The target was a GRF-type domain-containing protein from wheat (Triticum), possibly just one domain of it: MSSGSHGSSASSRFRSGGTSPIPYRVHPMDYEPSVNCYCGRKAPLLTSWTDANPGRRYLCCSRATQGCGFWRWFDPRASPYLRQLLLDLRSKIVRMEGKNALLHMSLEQALCKARR

The starting binder was an 88-residue helical minibinder: SKSEEELEREEEALIEMLDQLLFEVAREEAAAAAAEAAASSSSSEAAPFVETARRMLARLRGQMSLEEFVAFLRELIRSLRAYRRARR

Predicted complex (target, then binder):
């Protein structure tokens, strides 16, 4: 029943402050065999990035509002170890990219001052 | 003090080793989960997990030196091997 929170939770939990979520390799509609939602449309295969289910794929109704409520996990739940491994990788990526962005800004400021 | 060429060869070997190890661990866990559930819909999710992890590693590679990344890979492989051994 909480269909609205699935999509927005996944995208909002993986911060996009200059970085995008880690997408799954294929486009959401580029999978086979097709699975239809209750509306009869092919359900997109999307990737969760919540803390509970990082990297876990699911199917849902393609209509953003007034959808039919179709929702199911495609992948089984990862073990606590494998789940934590993906979370640790995500955290390290976010941390390293943040540090490098700050260093880049500091270098640009220093170069601008030196030209003066 | 390793040459850049040695580090590149080591990185390549470690990535291959990590890829195989991640695949085996994820496959073993999917099989155990399927057996516990007594239902076997798609048991297979090792390849997608490995692909996700590799994309994250590739992104991380761009954020550190080759030497730092090789050290990280060594530690990750060690951790995975310890985990796999503890499961037996």
């Amino acid at each position: 029943m909480s269909s609205g929170s699935h999509g927005s939770s996944a995208s909002s939990r993986f911060r996009s402050g200059g970085t995008s979520p880690i997408p799954y390799r294929v486009h959401p509609m580029d999978y086979e065999p097709s699975v239809n939602c209750y509306c009869g449309r092919k359900a997109p295969l999307l990737t969760s990035w919540t803390d509970a289910n990082p990297g876990r794929r699911y199917l849902c109704c393609s209509r953003a509002t007034q959808g039919c409520g179709f929702w199911r996990w495609f992948d089984p739940r990862a073990s606590p170890y494998l789940r934590q491994l993906l979370l640790d990788l995500r955290s390290k990526i976010v941390r390293m990219e943040g540090k490098n962005a700050l260093l880049h800004m500091s270098l640009e400021q220093a170069l601008c001052k030196a030209r003066r | 003090s390793k040459s850049e060429e040695e580090l590149e060869r080591e990185e390549e070997a470690l990535i291959e080793m990590l890829d195989q190890l991640l695949f085996e661990v994820a496959r073993e866990e999917a099989a155990a989960a399927a057996a516990e559930a007594a239902a076997s819909s798609s048991s297979s999710e090792a390849a997608p997990f490995v692909e996700t992890a590799r994309r994250m590693l590739a992104r991380l590679r761009g954020q550190m030196s080759l030497e730092e990344f090789v050290a990280f890979l060594r530690e990750l492989i060690r951790s995975l091997r310890a985990y796999r051994r503890a499961r037996r």

The site centered on a target helix with a hydrophobic stripe of L82, L86, L89, I93 and M96. Beside it lay W49 and R57, a loop carrying I22 and R25, and another running from F74 to S79. The binder's second helix laid F49, T52, M56 and L60 along this surface, with its first and third helices touching the edges.

All structures and binding outcomes here were predicted, not measured. Each mutant was compared with the parent sequence, meaning the best design up to that point.

## Mutant 1

For F49→Y/R59→E/L60→Y/L80→F, the predicted outcome was a large loss of affinity. No reliable binding pose emerged. In the parent, F49 sat against target L82 and L86, L60 against K92, I93 and M96, and R59 formed a salt bridge with target E97. Tyrosines bring hydroxyls to those greasy patches, and glutamate would repel E97, so there were several plausible causes.

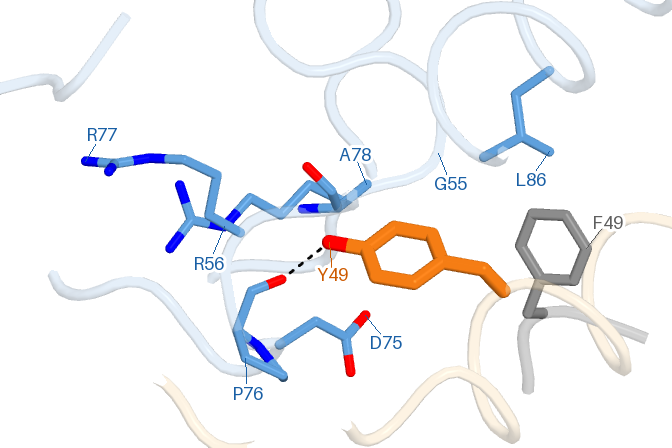
F49→Y near target G55, A78 and L86, with the old side chain in gray, the new one in orange and target residues in blue. Only one of the repeated predictions is pictured each time, with dashes for its possible hydrogen bonds; the text goes by what most predictions agree on, which may be fewer bonds.

## Mutant 2

In silico, the affinity of V25→T/E29→S/E45→A/E51→L was on par with the parent's. The pose shifted, and T25 settled against target L82. The binder gave up E29's hydrogen bond to target S79 and E51's salt bridge to target R25, but also removed the E45 charge from beside target D75. Gains and losses may have cancelled.

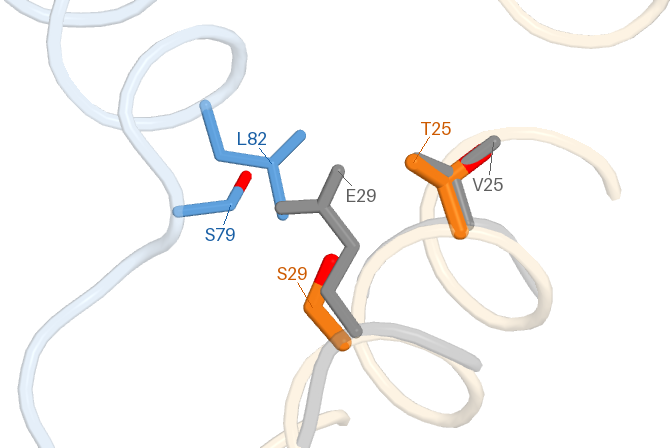
E29→S and V25→T by target S79 and L82, with the old binder laid onto the new pose.

## Mutant 3

With E29→Q/R55→K/L57→M/F72→L, the binder was predicted to end up binding much worse. Q29 lacked the hydrogen bond to target S79, and K55 lacked arginine's bond to the target P23 backbone. The smaller L72 no longer reached target L89, although M57 now touched it. Losses spread across all three helices may have added up.

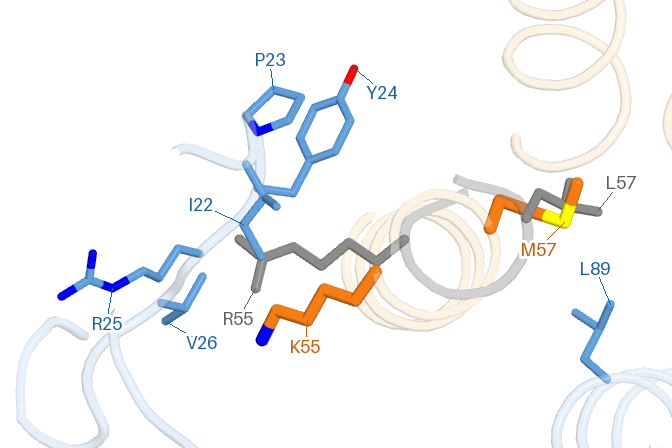
R55→K and L57→M with target I22, P23, R25 and L89.

## Mutant 4

After A26→V/A33→Q/R55→E/R74→K, the modelled interface was more stable. Binder R55 had sat close to target R25, positive against positive, and E55 formed a salt bridge there instead. V26 rested on target L82, which alanine had only grazed, and Q33 hydrogen-bonded to the target R77 backbone. Position 74 made no lasting contact either way. No single change could take the credit, and all four entered the parent sequence.

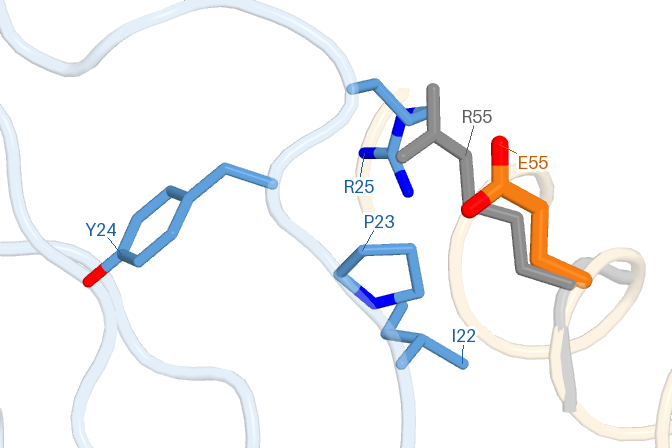
R55→E beside target I22, P23, Y24 and R25.

## Mutant 5

Against the target, A39→E/E55→R/Q63→S/R88→Q was predicted to perform about as well as the parent. R55 traded the salt bridge for its old hydrogen bond to target P23, suggesting that the charge reversal alone had not driven the previous gain. S63 kept contact with target M96 and a backbone hydrogen bond to N100, but lost glutamine's side-chain bond. Positions 39 and 88 stayed clear of the target.

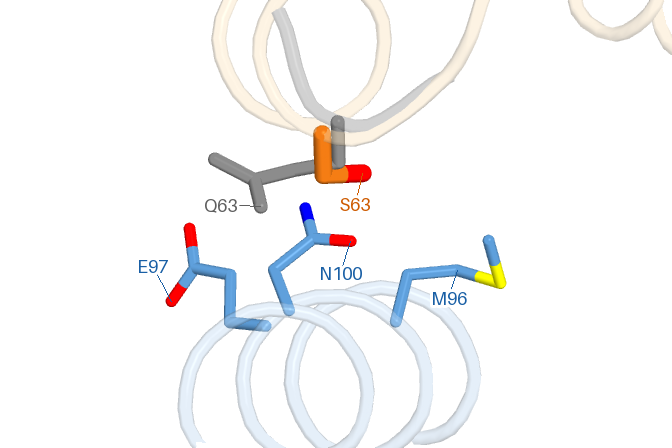
Q63→S near target M96, E97 and N100.

## Mutant 6

Carrying Q33→R/F49→M/L57→I/L60→F, the binder formed a far weaker predicted interaction. The model could not place it with confidence. Flexible methionine may have been a poor substitute for the ring against target L82 and L86, while F60 may have crowded the target helix. The changes also replaced Q33, which had bonded to target R77.

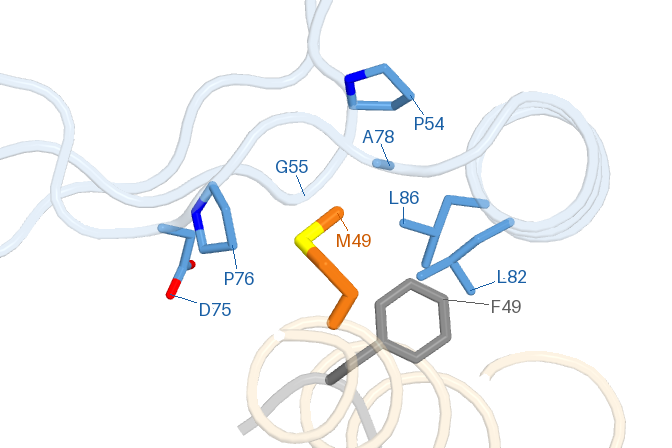
F49→M among target G55, A78, L82 and L86.

## Mutant 7

V26→A/S42→L/L60→Y/Q63→S brought a steep drop in predicted affinity. Again the pose was uncertain. A26 and S63 had both appeared in designs that docked, and S42 had no stable target contact. That left suspicion mainly on the bulky tyrosine, which replaced a leucine nestled against target K92, I93 and M96.

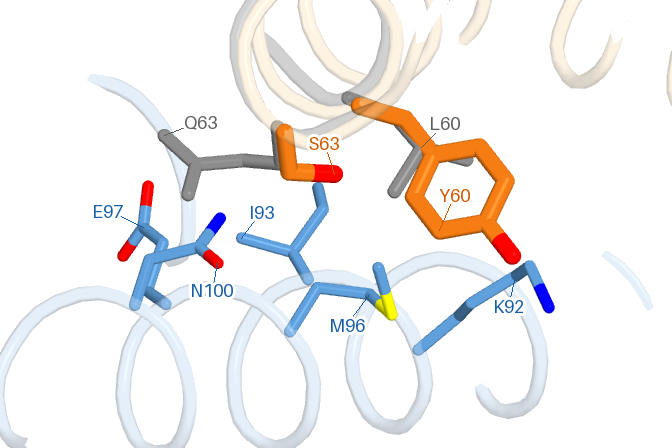
L60→Y and Q63→S by target K92, I93, M96 and N100, with the mutant laid onto the earlier design's pose.

## Mutant 8

The computed affinity of P48→D/T52→V/Q63→V/Y83→L fell far below the parent's. D48 gained a salt bridge to target R57, but also sat near the like-charged D75. V52 touched target W49 just as threonine had. Hydrogen bonds disappeared at both ends of the site, from position 63 to target N100 and from position 83 to target S79, which may have outweighed the new charge pair.

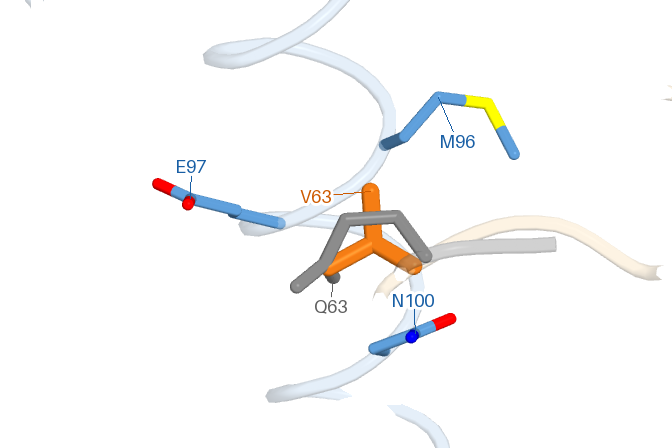
Q63→V facing target M96, E97 and N100.

## Mutant 9

As for E29→V/P48→Q/F49→W/M56→L, predicted binding was much poorer. The larger tryptophan touched more of the target and Q48 hydrogen-bonded to target R57, but the pose moved. L56 lost methionine's reach to target P21, I22 and R90, and the hydrogen bonds to target S79, R77 and P21 vanished. Extra contact in one spot apparently could not make up for a disturbed fit elsewhere.

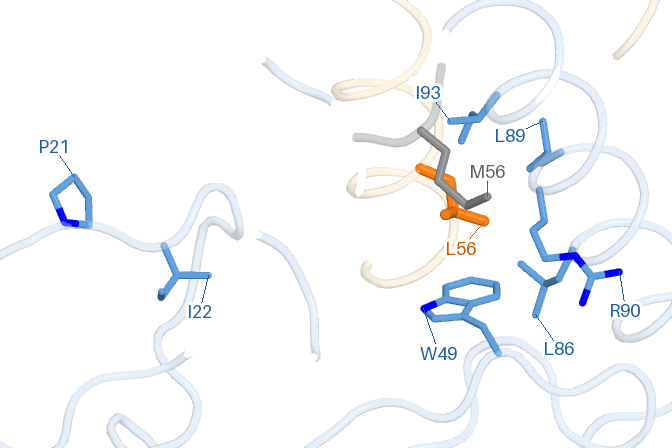
M56→L among target I22, W49, L86, L89, R90 and I93.

## Mutant 10

The predicted interface after Q33→E/F49→A/Q63→H/M64→G was far less stable. No dependable complex was found. Alanine removed the ring that had covered target L82 and L86, and glycine removed the side chain that had lain on M96. Stripping hydrophobic cover from both ends of the stripe was a likely cause, though two hydrogen-bonding glutamines were replaced too.

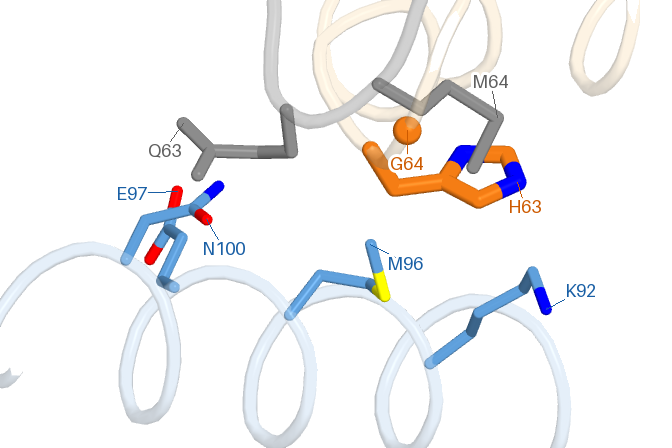
Q63→H and M64→G near target M96, E97 and N100, with the mutant laid onto the earlier design's pose.

## Mutant 11

In the model, E29→F/S44→R/F49→W/R59→P performed much worse than the parent. It had no convincing pose. Proline lacks the backbone NH that a helix needs, so it may have bent the main binding helix, besides removing the salt bridge to target E97. Phenylalanine at 29 also could not supply glutamate's hydrogen bond to target S79.

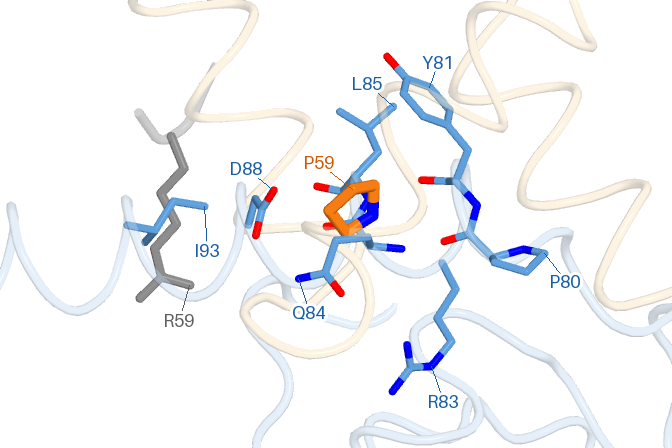
R59→P with target Y81, L85, D88 and I93, the mutant laid onto the earlier design's pose.

## Mutant 12

With A30→M/E45→S/P48→A/T52→I, the binder's predicted interaction was stronger than the parent's. Threonine at 52 had touched only target W49, whereas the larger, nonpolar isoleucine also reached G55 and L86. M30 found target P76 and A78, which alanine had not reached. S45 hydrogen-bonded to target D75, a better match than another acid. A48 kept its contact with target R57, and binder S44 gained hydrogen bonds to that arginine, perhaps because losing proline let the helix adjust. All four changes were carried forward, their individual shares unknown.

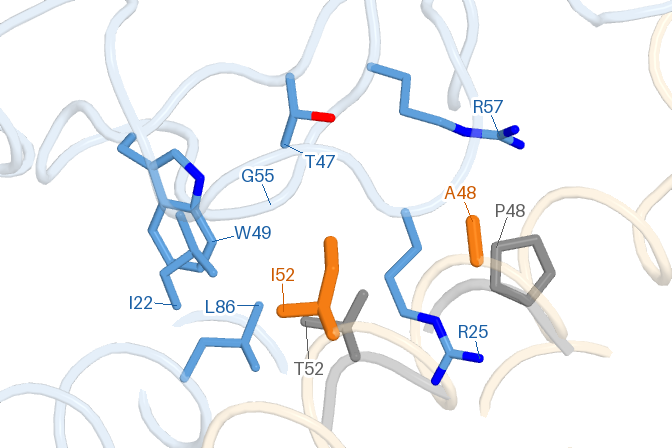
T52→I and P48→A with target W49, G55, R57 and L86.

## Mutant 13

E51→K/E55→R/L60→I/L80→F left predicted affinity essentially unchanged. I60 kept leucine's contacts with target K92 and I93, suggesting that a similarly sized aliphatic side chain fitted. R55 only brushed the target loop, while K51 picked up target Y24. F80 lost a backbone hydrogen bond to target Y81 but added contact with L82. The parent sequence stayed.

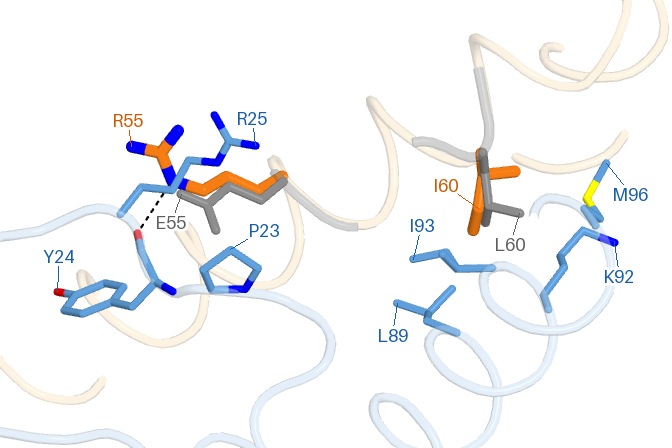
L60→I and E55→R with target R25, K92, I93 and M96.

## Mutant 14

In silico, affinity declined sharply for I52→L/R59→V/L60→Q/F72→T. The binder could not be docked reliably. Polar Q60 and T72 replaced nonpolar side chains that had covered target L89, K92 and I93, and V59 could not pair with target E97. With so much else altered, the mutant said little about leucine at 52.

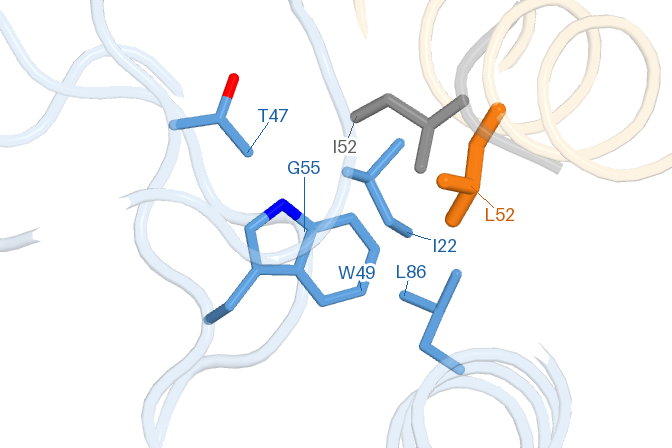
I52→L beside target W49, G55 and L86.

## Mutant 15

With V26→I/M30→N/R59→E/L60→F, the binder was expected to bind far worse. Its placement was unresolved. As in the first mutant, an acid stood where arginine had paired with target E97, next to an aromatic at 60. N30 also swapped methionine for a short polar group where the parent touched target P76 and A78.

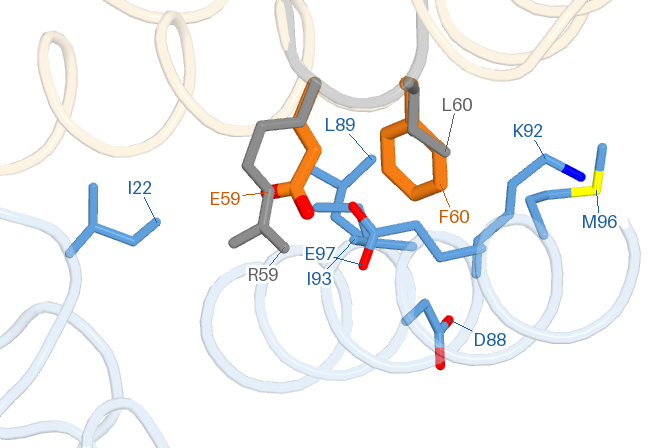
R59→E and L60→F near target K92, I93 and E97, with the mutant laid onto the earlier design's pose.

## Mutant 16

The modelled interface after E51→M/E55→D/R59→M/L60→E was much less stable. D55 made a salt bridge with target R25 but lost I22, and M51 made no lasting contact. M59 still touched target I93 but could not pair with E97, while E60 lost I93 altogether. Binder S44's hydrogen bonds to target R57 also went. A charge probably suited the hydrophobic stripe poorly.

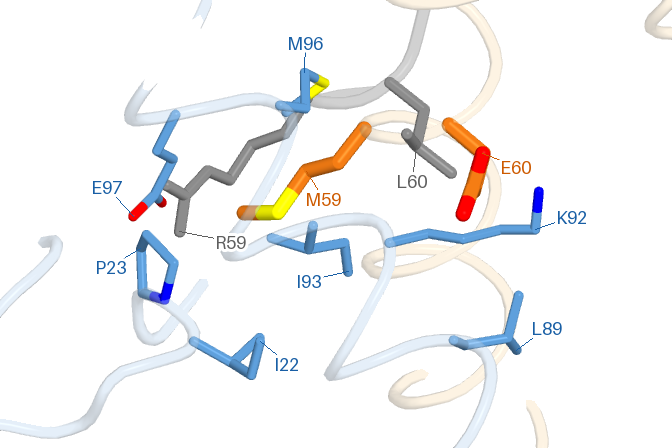
R59→M and L60→E with target P23, K92, I93 and E97.

## Mutant 17

Against the target, L22→V/S45→T/A48→K/L60→F was predicted to do far worse than the parent. No trustworthy pose was obtained. K48 put a positive charge where alanine had touched target R57, and T45 altered the residue bonded to target D75. Like every other mutant with an aromatic at 60, it lost its pose, though that change was never tested alone.

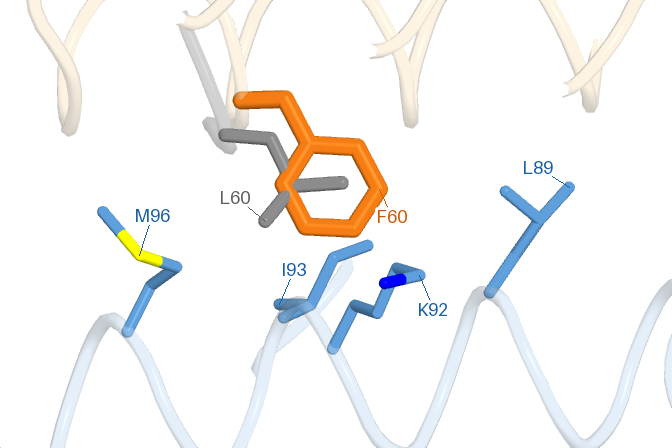
L60→F by target L89, K92, I93 and M96.

## What the target wants

The best design overall was mutant 12, which had a confidently modelled interface and better predicted binding than the start: SKSEEELEREEEALIEMLDQLLFEVVREEMAAQAAEAAASSSSSSAAAFVEIAREMLARLRGQMSLEEFVAFLKELIRSLRAYRRARR

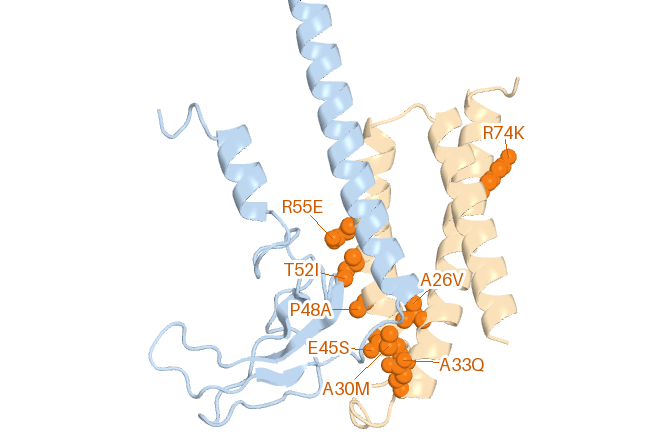
The whole final complex, with the target in pale blue, the binder in pale orange and side chains that differ from the start as orange spheres.

Because changes always came in groups, these preferences are inferences. The predictions favor a closely fitted hydrophobic core on the binder's second helix: phenylalanine at 49 against target L82 and L86, isoleucine at 52 against W49, a long methionine at 56, and leucine or isoleucine at 60 against I93. Binder V26, M30 and F72 extend that cover to target L82, P76 and L89.

Around the core, they favor well-matched polar partners: binder R59 for target E97, Q63 for N100, S44 for R57, S45 for D75, and E29 and Y83 for S79. The rim was more forgiving, with either charge tolerated at binder position 55 and serine tolerated at 29 or 63.

The predictions argue against aromatic or polar side chains at binder position 60, and against replacing F49, R59 or F72. Every mutant that did any of these was predicted to bind much worse.